Designing a nanobody against a Bacillota ABC transporter

Target, an ABC transporter from Bacillota (possibly a single domain of it): MSASCIYQLAEVCYRYQAAKSALDSVDLTVQAGEKIVLLGPNGSGKSTLQKILAGLIFATAGTVSAFGVNLTAAAMRDKSFAAVFRQKIGFVFQNSDVQIFCTSVLDEIMFGPLAMGLSFPEAKKRAEELLEYTGIRPLADCPPHHLSGGEKKKVAIAAILAVNPAVLILDEPTNGLDPKSQRWVIDAISELNQRGKTIIVATHHLELLPELADRVVVFGENHRILADGRHQSILADRELLLAANLIDPRYHVHLHGQDGHVHIHKEE

Starting nanobody, numbered sequentially along the chain: EVQLVESGGGLVQTGDSLRLSCAASGSDISNAGLAWFRQAPGKQRELVARVTYENYEQYADFAKVRFTISRDTAKQTVYLQMSSLRPEDTAVYYCAVKLKSKIYWGQGTQVTVSS

Predicted structure:
Amino acid sequence: MSASCIYQLAEVCYRYQAAKSALDSVDLTVQAGEKIVLLGPNGSGKSTLQKILAGLIFATAGTVSAFGVNLTAAAMRDKSFAAVFRQKIGFVFQNSDVQIFCTSVLDEIMFGPLAMGLSFPEAKKRAEELLEYTGIRPLADCPPHHLSGGEKKKVAIAAILAVNPAVLILDEPTNGLDPKSQRWVIDAISELNQRGKTIIVATHHLELLPELADRVVVFGENHRILADGRHQSILADRELLLAANLIDPRYHVHLHGQDGHVHIHKEE
Amino acid sequence: EVQLVESGGGLVQTGDSLRLSCAASGSDISNAGLAWFRQAPGKQRELVARVTYENYEQYADFAKVRFTISRDTAKQTVYLQMSSLRPEDTAVYYCAVKLKSKIYWGQGTQVTVSS
Repeated sequence: MSASCIYQLAEVCYRYQAAKSALDSVDLTVQAGEKIVLLGPNGSGKSTLQKILAGLIFATAGTVSAFGVNLTAAAMRDKSFAAVFRQKIGFVFQNSDVQIFCTSVLDEIMFGPLAMGLSFPEAKKRAEELLEYTGIRPLADCPPHHLSGGEKKKVAIAAILAVNPAVLILDEPTNGLDPKSQRWVIDAISELNQRGKTIIVATHHLELLPELADRVVVFGENHRILADGRHQSILADRELLLAANLIDPRYHVHLHGQDGHVHIHKEE
Repeated sequence: EVQLVESGGGLVQTGDSLRLSCAASGSDISNAGLAWFRQAPGKQRELVARVTYENYEQYADFAKVRFTISRDTAKQTVYLQMSSLRPEDTAVYYCAVKLKSKIYWGQGTQVTVSS
């Protein structure tokens, strides 16, 4: 059986104003149910690609197909199309605080279900299930500005999951989190993928690849894809990691065991 | 120090369009979260639309086809384009800007839609 294709990108370029290129001729195909890590240094184009996949910005050249439809600025001006498309995509930004606008945690999680047209009791039931899943039920009535960064992350994830998106796009989802919160995020990503969600995570942390990635797409500082493969092949390729500015020449990376830990060692 | 001044409200007929504007001063809104709320007589204030600085837009059910939130960073202005207005849209509309975890509010502009 073949997996259904949900994204096809052909020769995609993106240029911000002031002539700065952010993507240079990117080809990428994403199948439903994949768990993909976009790996690369900051500024290499990972976030730009994620925004294009989410319909937040649009390719300046090349073509983007999403769910069988060309994803263009013109398509997103059709308000009925845009409403349906936005519901399929959940985007978790690195700074979760900017996504939170409601006066309580409960209200923040209920907003999406109510916007889909669910009744108040059904929206509340769904929000309560997500509060339990994320372990933040005691915070349900709290104003969001009282929350830690990890708690805000959980609220943002809960609010996104409340609308049951097919695709989850996460931008540096573990950055700035304490170890317990980081573990929770990693485990949540794995569980959601096992339940059929398509996951697209951006990170520059090599040590997370064995847990986060079935497939790794490596971006270079030239804004091109340098490699697309399994994490074992990527981590073993020192020249690739150096070319992508992901390791210091004075260090090397090795993987303990088949599913073991990534070790980064200074060369002696 | 952030000040928000809404404008563009008024009395209109069912089916009309309006564009609300919210002029921001006292800080740069380029990296801010932006939102519009409304409060009808006898009802609680409710979120109409919001957008992050990364252009992630979300709409209430009544607004998702009829209203559009946008911004013009050169003019430091937030917009709400409303179309196909109905008497149920009658409310005071408030602009909100979120910077550094704090939400700033305008004084509101009245929209009245006659049947």

Every structure here is a prediction, and every statement about binding is inferred from those structures, with nothing measured.

Round 1. The first change is T52I in CDR2, where the binder's Thr52 rests against the target's Val98. It is predicted to be tolerated, and the starting design remains the baseline. Ile52 leaves Val98 for the target's Phe93 and Gln99, while the binder's Tyr53 replaces Glu54 against Phe93. The greasier side chain seems to exchange one patch of packing for another of similar worth.

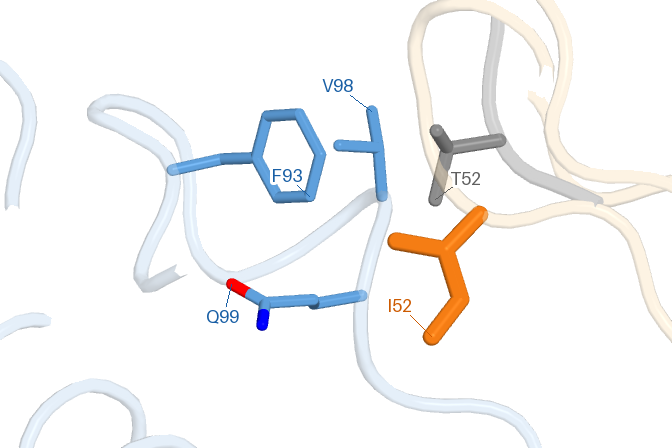
T52I beside target Phe93, Val98 and Gln99, with the old side chain in gray, the new one in orange and target residues in blue. Throughout, dashed lines are the polar contacts of just the one model drawn; some don't hold up in repeat predictions, and the text doesn't count them.

Round 2. N55S shortens a CDR2 asparagine that only grazes Leu56, in a loop of the target. The calculation is indifferent to it, and the baseline stands. Ser55 is just as loosely engaged with that leucine, so there is probably little to gain or lose between these small polar residues.

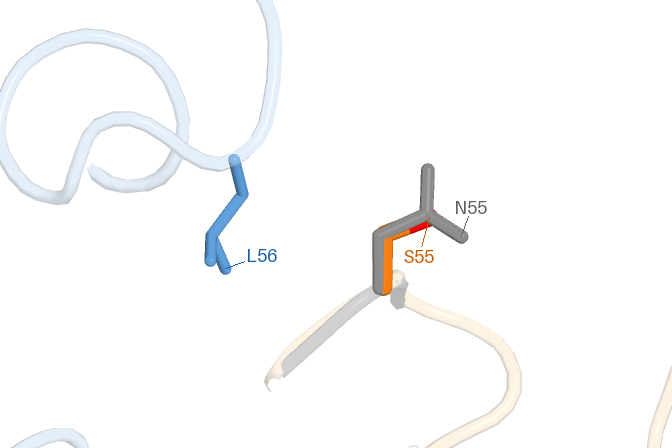
N55S next to target Leu56.

Round 3. Y56H replaces the CDR2 tyrosine that lies against the target's Leu56, Phe91 and Phe93. This is predicted to be severely damaging and is dropped. The variant has no reliable docked arrangement, so its contacts cannot be read. Those target side chains form a hydrophobic patch, which a smaller, more polar imidazole presumably covers poorly.

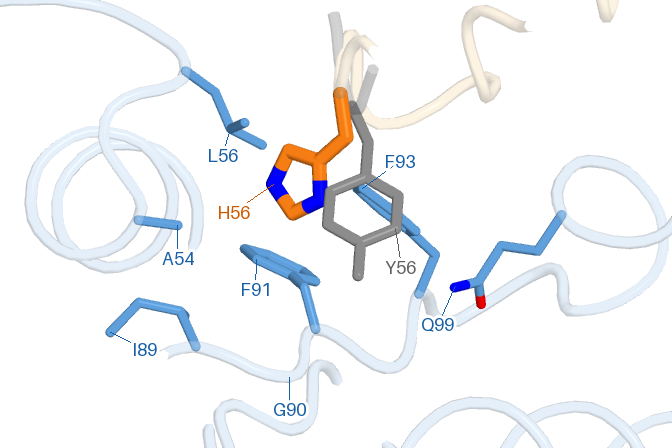
Y56H laid onto the baseline pose, among target residues including Leu56, Phe91 and Phe93.

Round 4. N55V puts a branched hydrocarbon at the binder position that skims the target's Leu56. The change is computed to be neutral and is not kept. Val55 does pack against the leucine, and the binder's Tyr53 picks up target Phe93, but its Glu54 loses both Phe93 and a salt bridge to target Lys51. These shifts may cancel. With serine and valine both accepted, position 55 looks permissive.

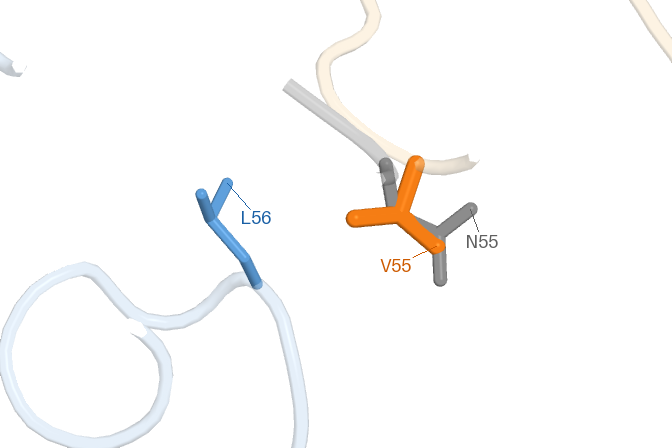
N55V with target Leu56.

Round 5. A35M lengthens a CDR1 alanine whose methyl group meets Phe101, on a target loop. The calculation disfavors it, leaving the baseline as it is. No dependable pose emerges. Since alanine already reaches the ring, my reading is that methionine has too little room there.

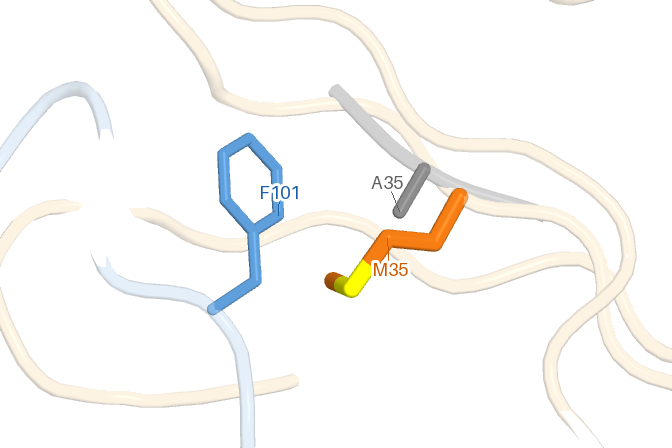
A35M and target Phe101.

Round 6. E57Y swaps out the CDR2 glutamate that forms a salt bridge with Arg86 on a target helix. Predicted binding is essentially unchanged, so Glu57 stays. The tyrosine packs against the arginine, as aromatic rings often do, and the binder's Gln58 gains target Phe111, although its Lys98 loses a salt bridge to target Asp97. Arg86 apparently accepts either a counter-charge or a ring.

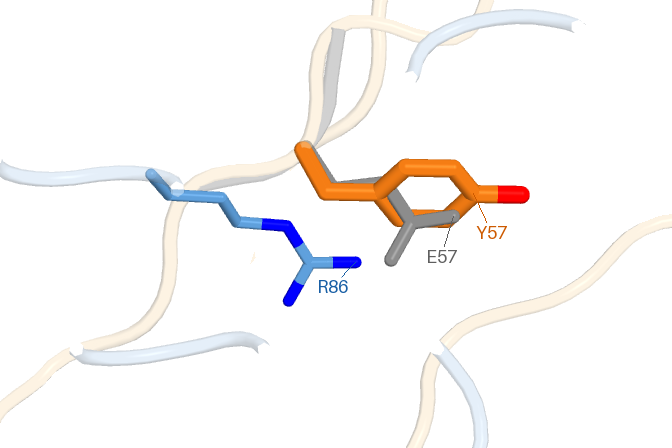
E57Y beside target Arg86.

Round 7. G33A adds a methyl group in CDR1, where the glycine is only at the fringe of the target's Phe101. It is predicted to be tolerated without benefit, and is not carried forward. Ala33 now packs on the ring, and framework Val65 meets the target's Lys79. Evidently a methyl fits, but the added surface may be too small to matter.

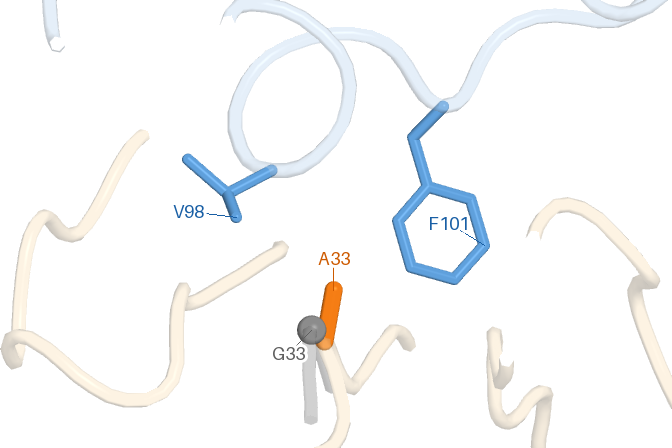
G33A near target Val98 and Phe101.

Round 8. R50F, K98N and I103L come together. The binder's Arg50, in CDR2, lies on the target's Phe101 and pairs with its Glu108. In CDR3, Lys98 hydrogen-bonds to the backbone of target Asp97 and Ile100, forms a salt bridge with Asp97 and touches Phe101, which Ile103 also contacts. The combination is predicted to improve binding and becomes the baseline. Phe50 packs on target Gln99 and Phe101, Asn98 keeps the backbone hydrogen bonds while packing on Asp97 and Phe101, and Leu103 stays on Phe101. The binder's Thr52 and Ala60 also gain target Phe93 and Phe111, respectively. Closer nonpolar packing plausibly outweighs the lost salt bridges, though no single change can take the credit.

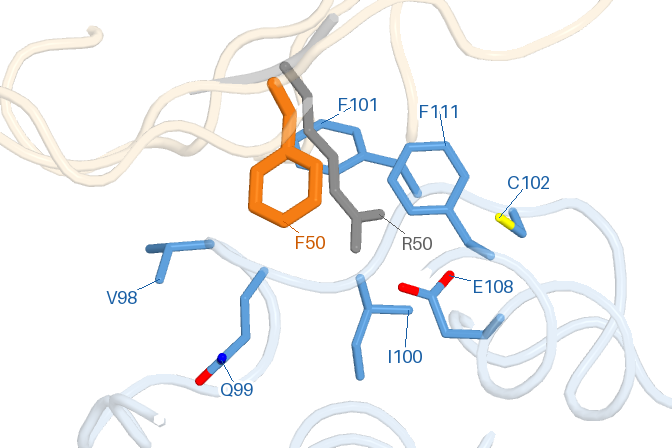
R50F amid target residues including Gln99, Phe101, Glu108 and Phe111.

Round 9. The next set is F50I, N98R and S101D. In the baseline, Phe50 covers the target's Gln99 and Phe101, Asn98 bonds to the backbone of target Asp97 and Ile100, and the binder's CDR3 Ser101 hydrogen-bonds to Asp97 and Lys152. The set is computed to be highly unfavorable and is discarded. Without a trustworthy pose, I can only list suspects. Isoleucine removes a ring, arginine is much longer than asparagine, and the new aspartate would put negative charge beside the target's Asp97.

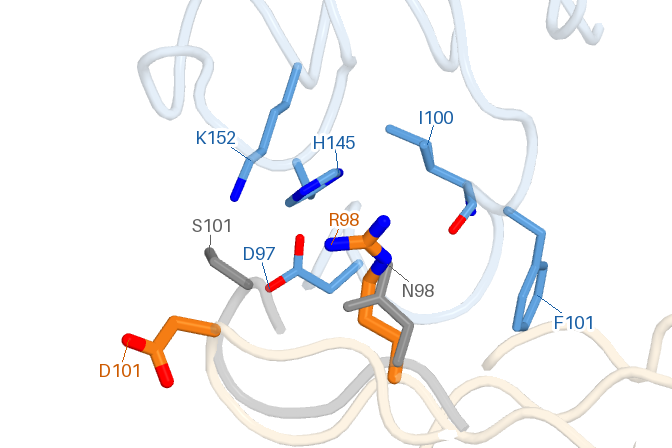
S101D and N98R laid onto the baseline pose, with target residues including Asp97, Ile100, Phe101 and Lys152.

Round 10. N98Y is tried alone, replacing the binder's amide that bonds to the backbone of target Asp97 and Ile100 and packs on Asp97 and Phe101. It is expected to reduce affinity sharply, so Asn98 is retained. The variant cannot be docked with confidence. Both lysine and asparagine reach those backbone groups, and a broad, rigid ring probably cannot do so without crowding the site.

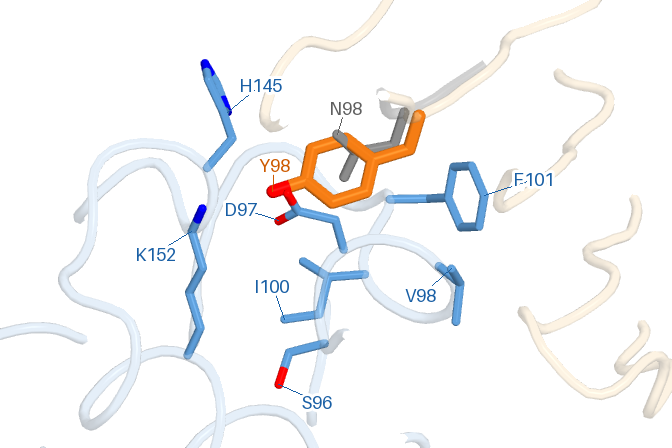
N98Y superimposed on the baseline pose, near target residues including Asp97, Ile100 and Phe101.

Round 11. Y56S puts a small hydroxyl side chain in place of the binder's tyrosine on target Leu56, Phe91 and Phe93. The calculation strongly disfavors it, and Tyr56 stays. As with histidine, no convincing complex results. Serine would leave the hydrophobic patch uncovered, which suggests that a hydroxyl is of little use here without the large ring beneath it.

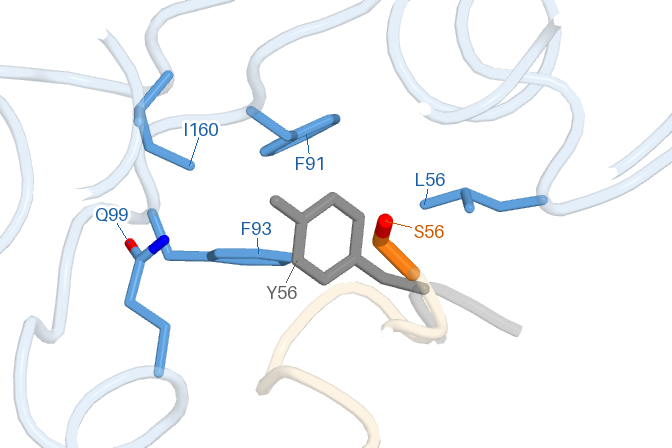
Y56S laid onto the baseline pose, with target residues including Leu56, Phe91 and Phe93.

Round 12. T52I returns, now on a baseline in which the binder's Thr52 touches both Phe93 and Val98 of the target. Here it is predicted to be advantageous, and it joins the baseline. Ile52 keeps both partners and adds Gln99. The binder's Phe50 shifts from target Gln99 to Phe111, and its Asn98 stops packing on target Asp97. In round 1 the isoleucine gave up Val98, whereas now it extends the existing packing. The intervening changes seem to have set it up better, so a neutral change can be worth retesting in new surroundings.

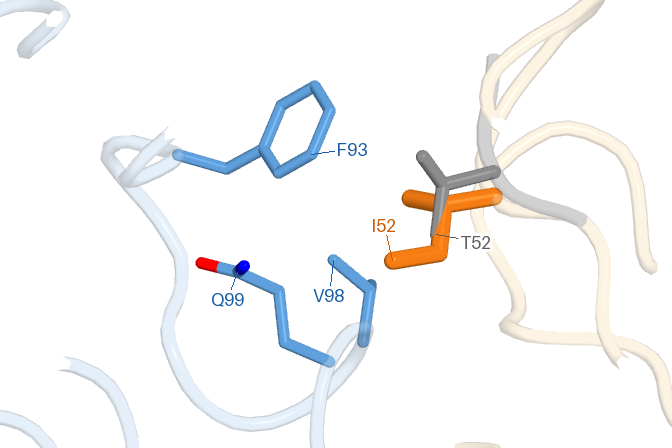
T52I with target Phe93, Val98 and Gln99.

Round 13. This round combines L34F in CDR1 with Y56F and Y59G in CDR2. The binder's Leu34 is at the edge of target Phe101, Tyr56 sits on target Leu56, Phe91 and Phe93, and Tyr59 brushes target Arg86, Phe111 and Ala115. Together they are predicted to impair binding greatly, and none is kept. The binder's Phe56 holds Leu56 and Phe93 but loses Phe91, while Phe34 and Gly59 remain marginal. Its Gln58 gains target Phe111, and its Asn98 trades target Phe101 for Asp97. The shorter reach at position 56 may matter, but so might extra bulk at 34 or a floppier backbone at 59.

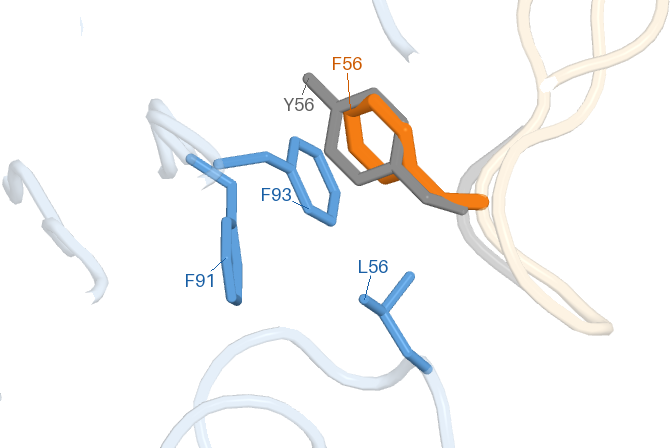
Y56F against target Leu56, Phe91 and Phe93.

Round 14. N31D places a negative charge on a CDR1 residue that has only slight contact with the target's Val98. The change is computed to be favorable and enters the baseline. Asp31 is no more engaged than the asparagine, and the differences lie elsewhere. The binder's Tyr53 moves from target Val98 to Lys51, its Asn98 from target Phe101 to Asp97, and its Leu103 gains target His145. A small resettling of the loops is possible, but the contacts do not really explain the result.

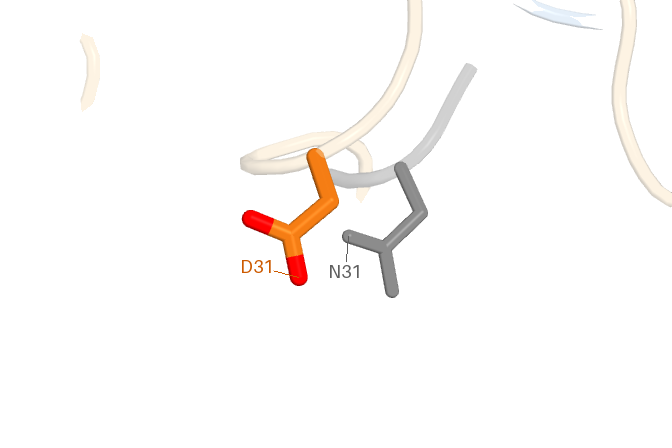
N31D, with no target residue close enough to be drawn.

Round 15. F50V, N98R and L103Y are made together. Beforehand, the binder's Phe50 spans target Phe101 and Phe111, Asn98 bonds to the backbone of target Asp97 and Ile100, and Leu103 rests on target His145. The trio is predicted to be very damaging, so the baseline holds. Val50 no longer reaches Phe111. Arg98 keeps the backbone bonds, packs on Ile100 and Phe101 and pairs with Asp97, but brings its charge close to the target's Lys152. Tyr103 leaves His145 to pack on target Phe101 and bond to the backbone there and at Cys102. The binder's Ser101 loses its backbone bond to Asp97, and Tyr53 returns from target Lys51 to Val98. Repulsion and lost ring packing may outweigh the new polar contacts, though their shares cannot be separated.

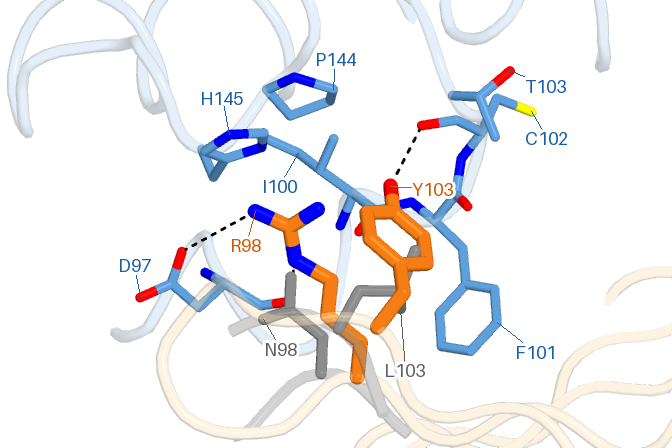
N98R and L103Y among target residues including Asp97, Ile100, Phe101, Cys102 and His145.

Round 16. The changes are F50L, Y59D and L103I. The binder's Phe50 lies on target Phe101 and Phe111, Tyr59 lightly touches target Lys79, Arg86, Phe111 and Ala115, and Leu103 contacts target His145. This set is expected to reduce affinity substantially and is not adopted. Leu50 keeps Phe101 but loses Phe111, Asp59 stays peripheral, and Ile103 touches both Phe101 and His145. The binder's Lys64 adds packing on target Ala115, and its Asn98 switches from target Asp97 to Phe101. Losing the ring at 50 or 59 is the likelier cause, since both losses recur in disfavored sets, but neither is tested alone.

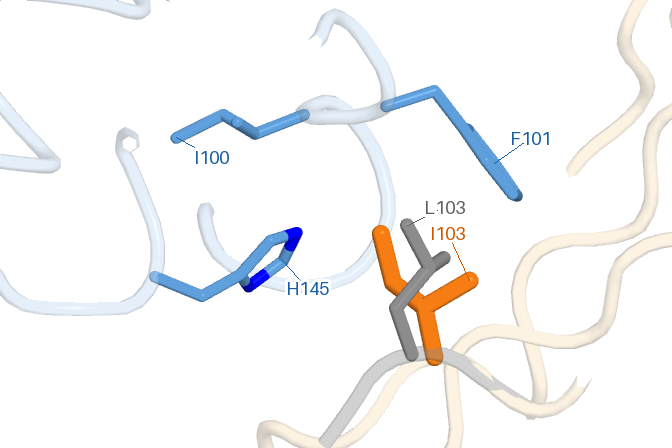
L103I beside target Ile100, Phe101 and His145.

The best design is the round 14 baseline, carrying N31D, R50F, T52I, K98N and I103L. It has a confidently modelled interface and is predicted to bind far better than the starting nanobody.

Its sequence: EVQLVESGGGLVQTGDSLRLSCAASGSDISDAGLAWFRQAPGKQRELVAFVIYENYEQYADFAKVRFTISRDTAKQTVYLQMSSLRPEDTAVYYCAVNLKSKLYWGQGTQVTVSS

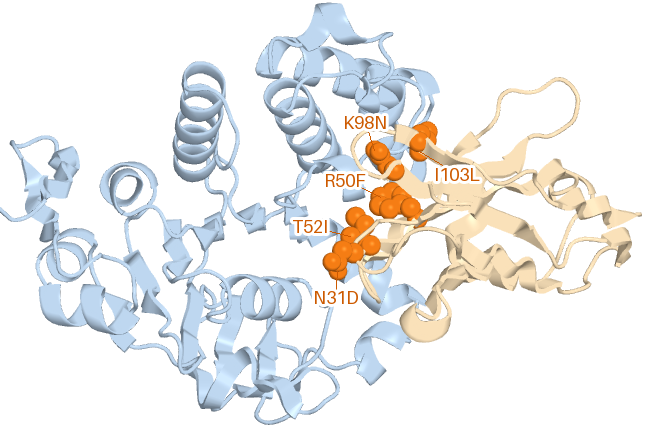
The whole final complex, with the target in pale blue, the binder in pale orange and the side chains that differ from the start as orange spheres.

Against this target, the predictions favor a binder that covers two hydrophobic areas. One, around target Leu56, Phe91 and Phe93, calls for tyrosine at binder position 56, supported by isoleucine at 52 and by Tyr53. The other, target Phe101 and Phe111, is best served here by phenylalanine at 50 and a small alanine at 35, with framework Phe37, Leu47 and Ala60 completing the cover.

In CDR3, the calculations favor a compact hydrogen-bond donor at 98 for the backbone of target Asp97 and Ile100, serine at 101 for target Asp97 and Lys152, and leucine at 103 against target His145. Aspartate is preferred at 31, for unclear reasons. The binder's Glu57 pairs with target Arg86, though tyrosine serves as well, and positions 33 and 55 accept the modest changes tried.

The clearest things to avoid, according to the predictions, are smaller polar residues at binder position 56, methionine at 35 and tyrosine at 98. Aliphatic residues at 50, arginine at 98, aspartate at 101 and removal of Tyr59 also look risky, although that evidence comes only from combined changes.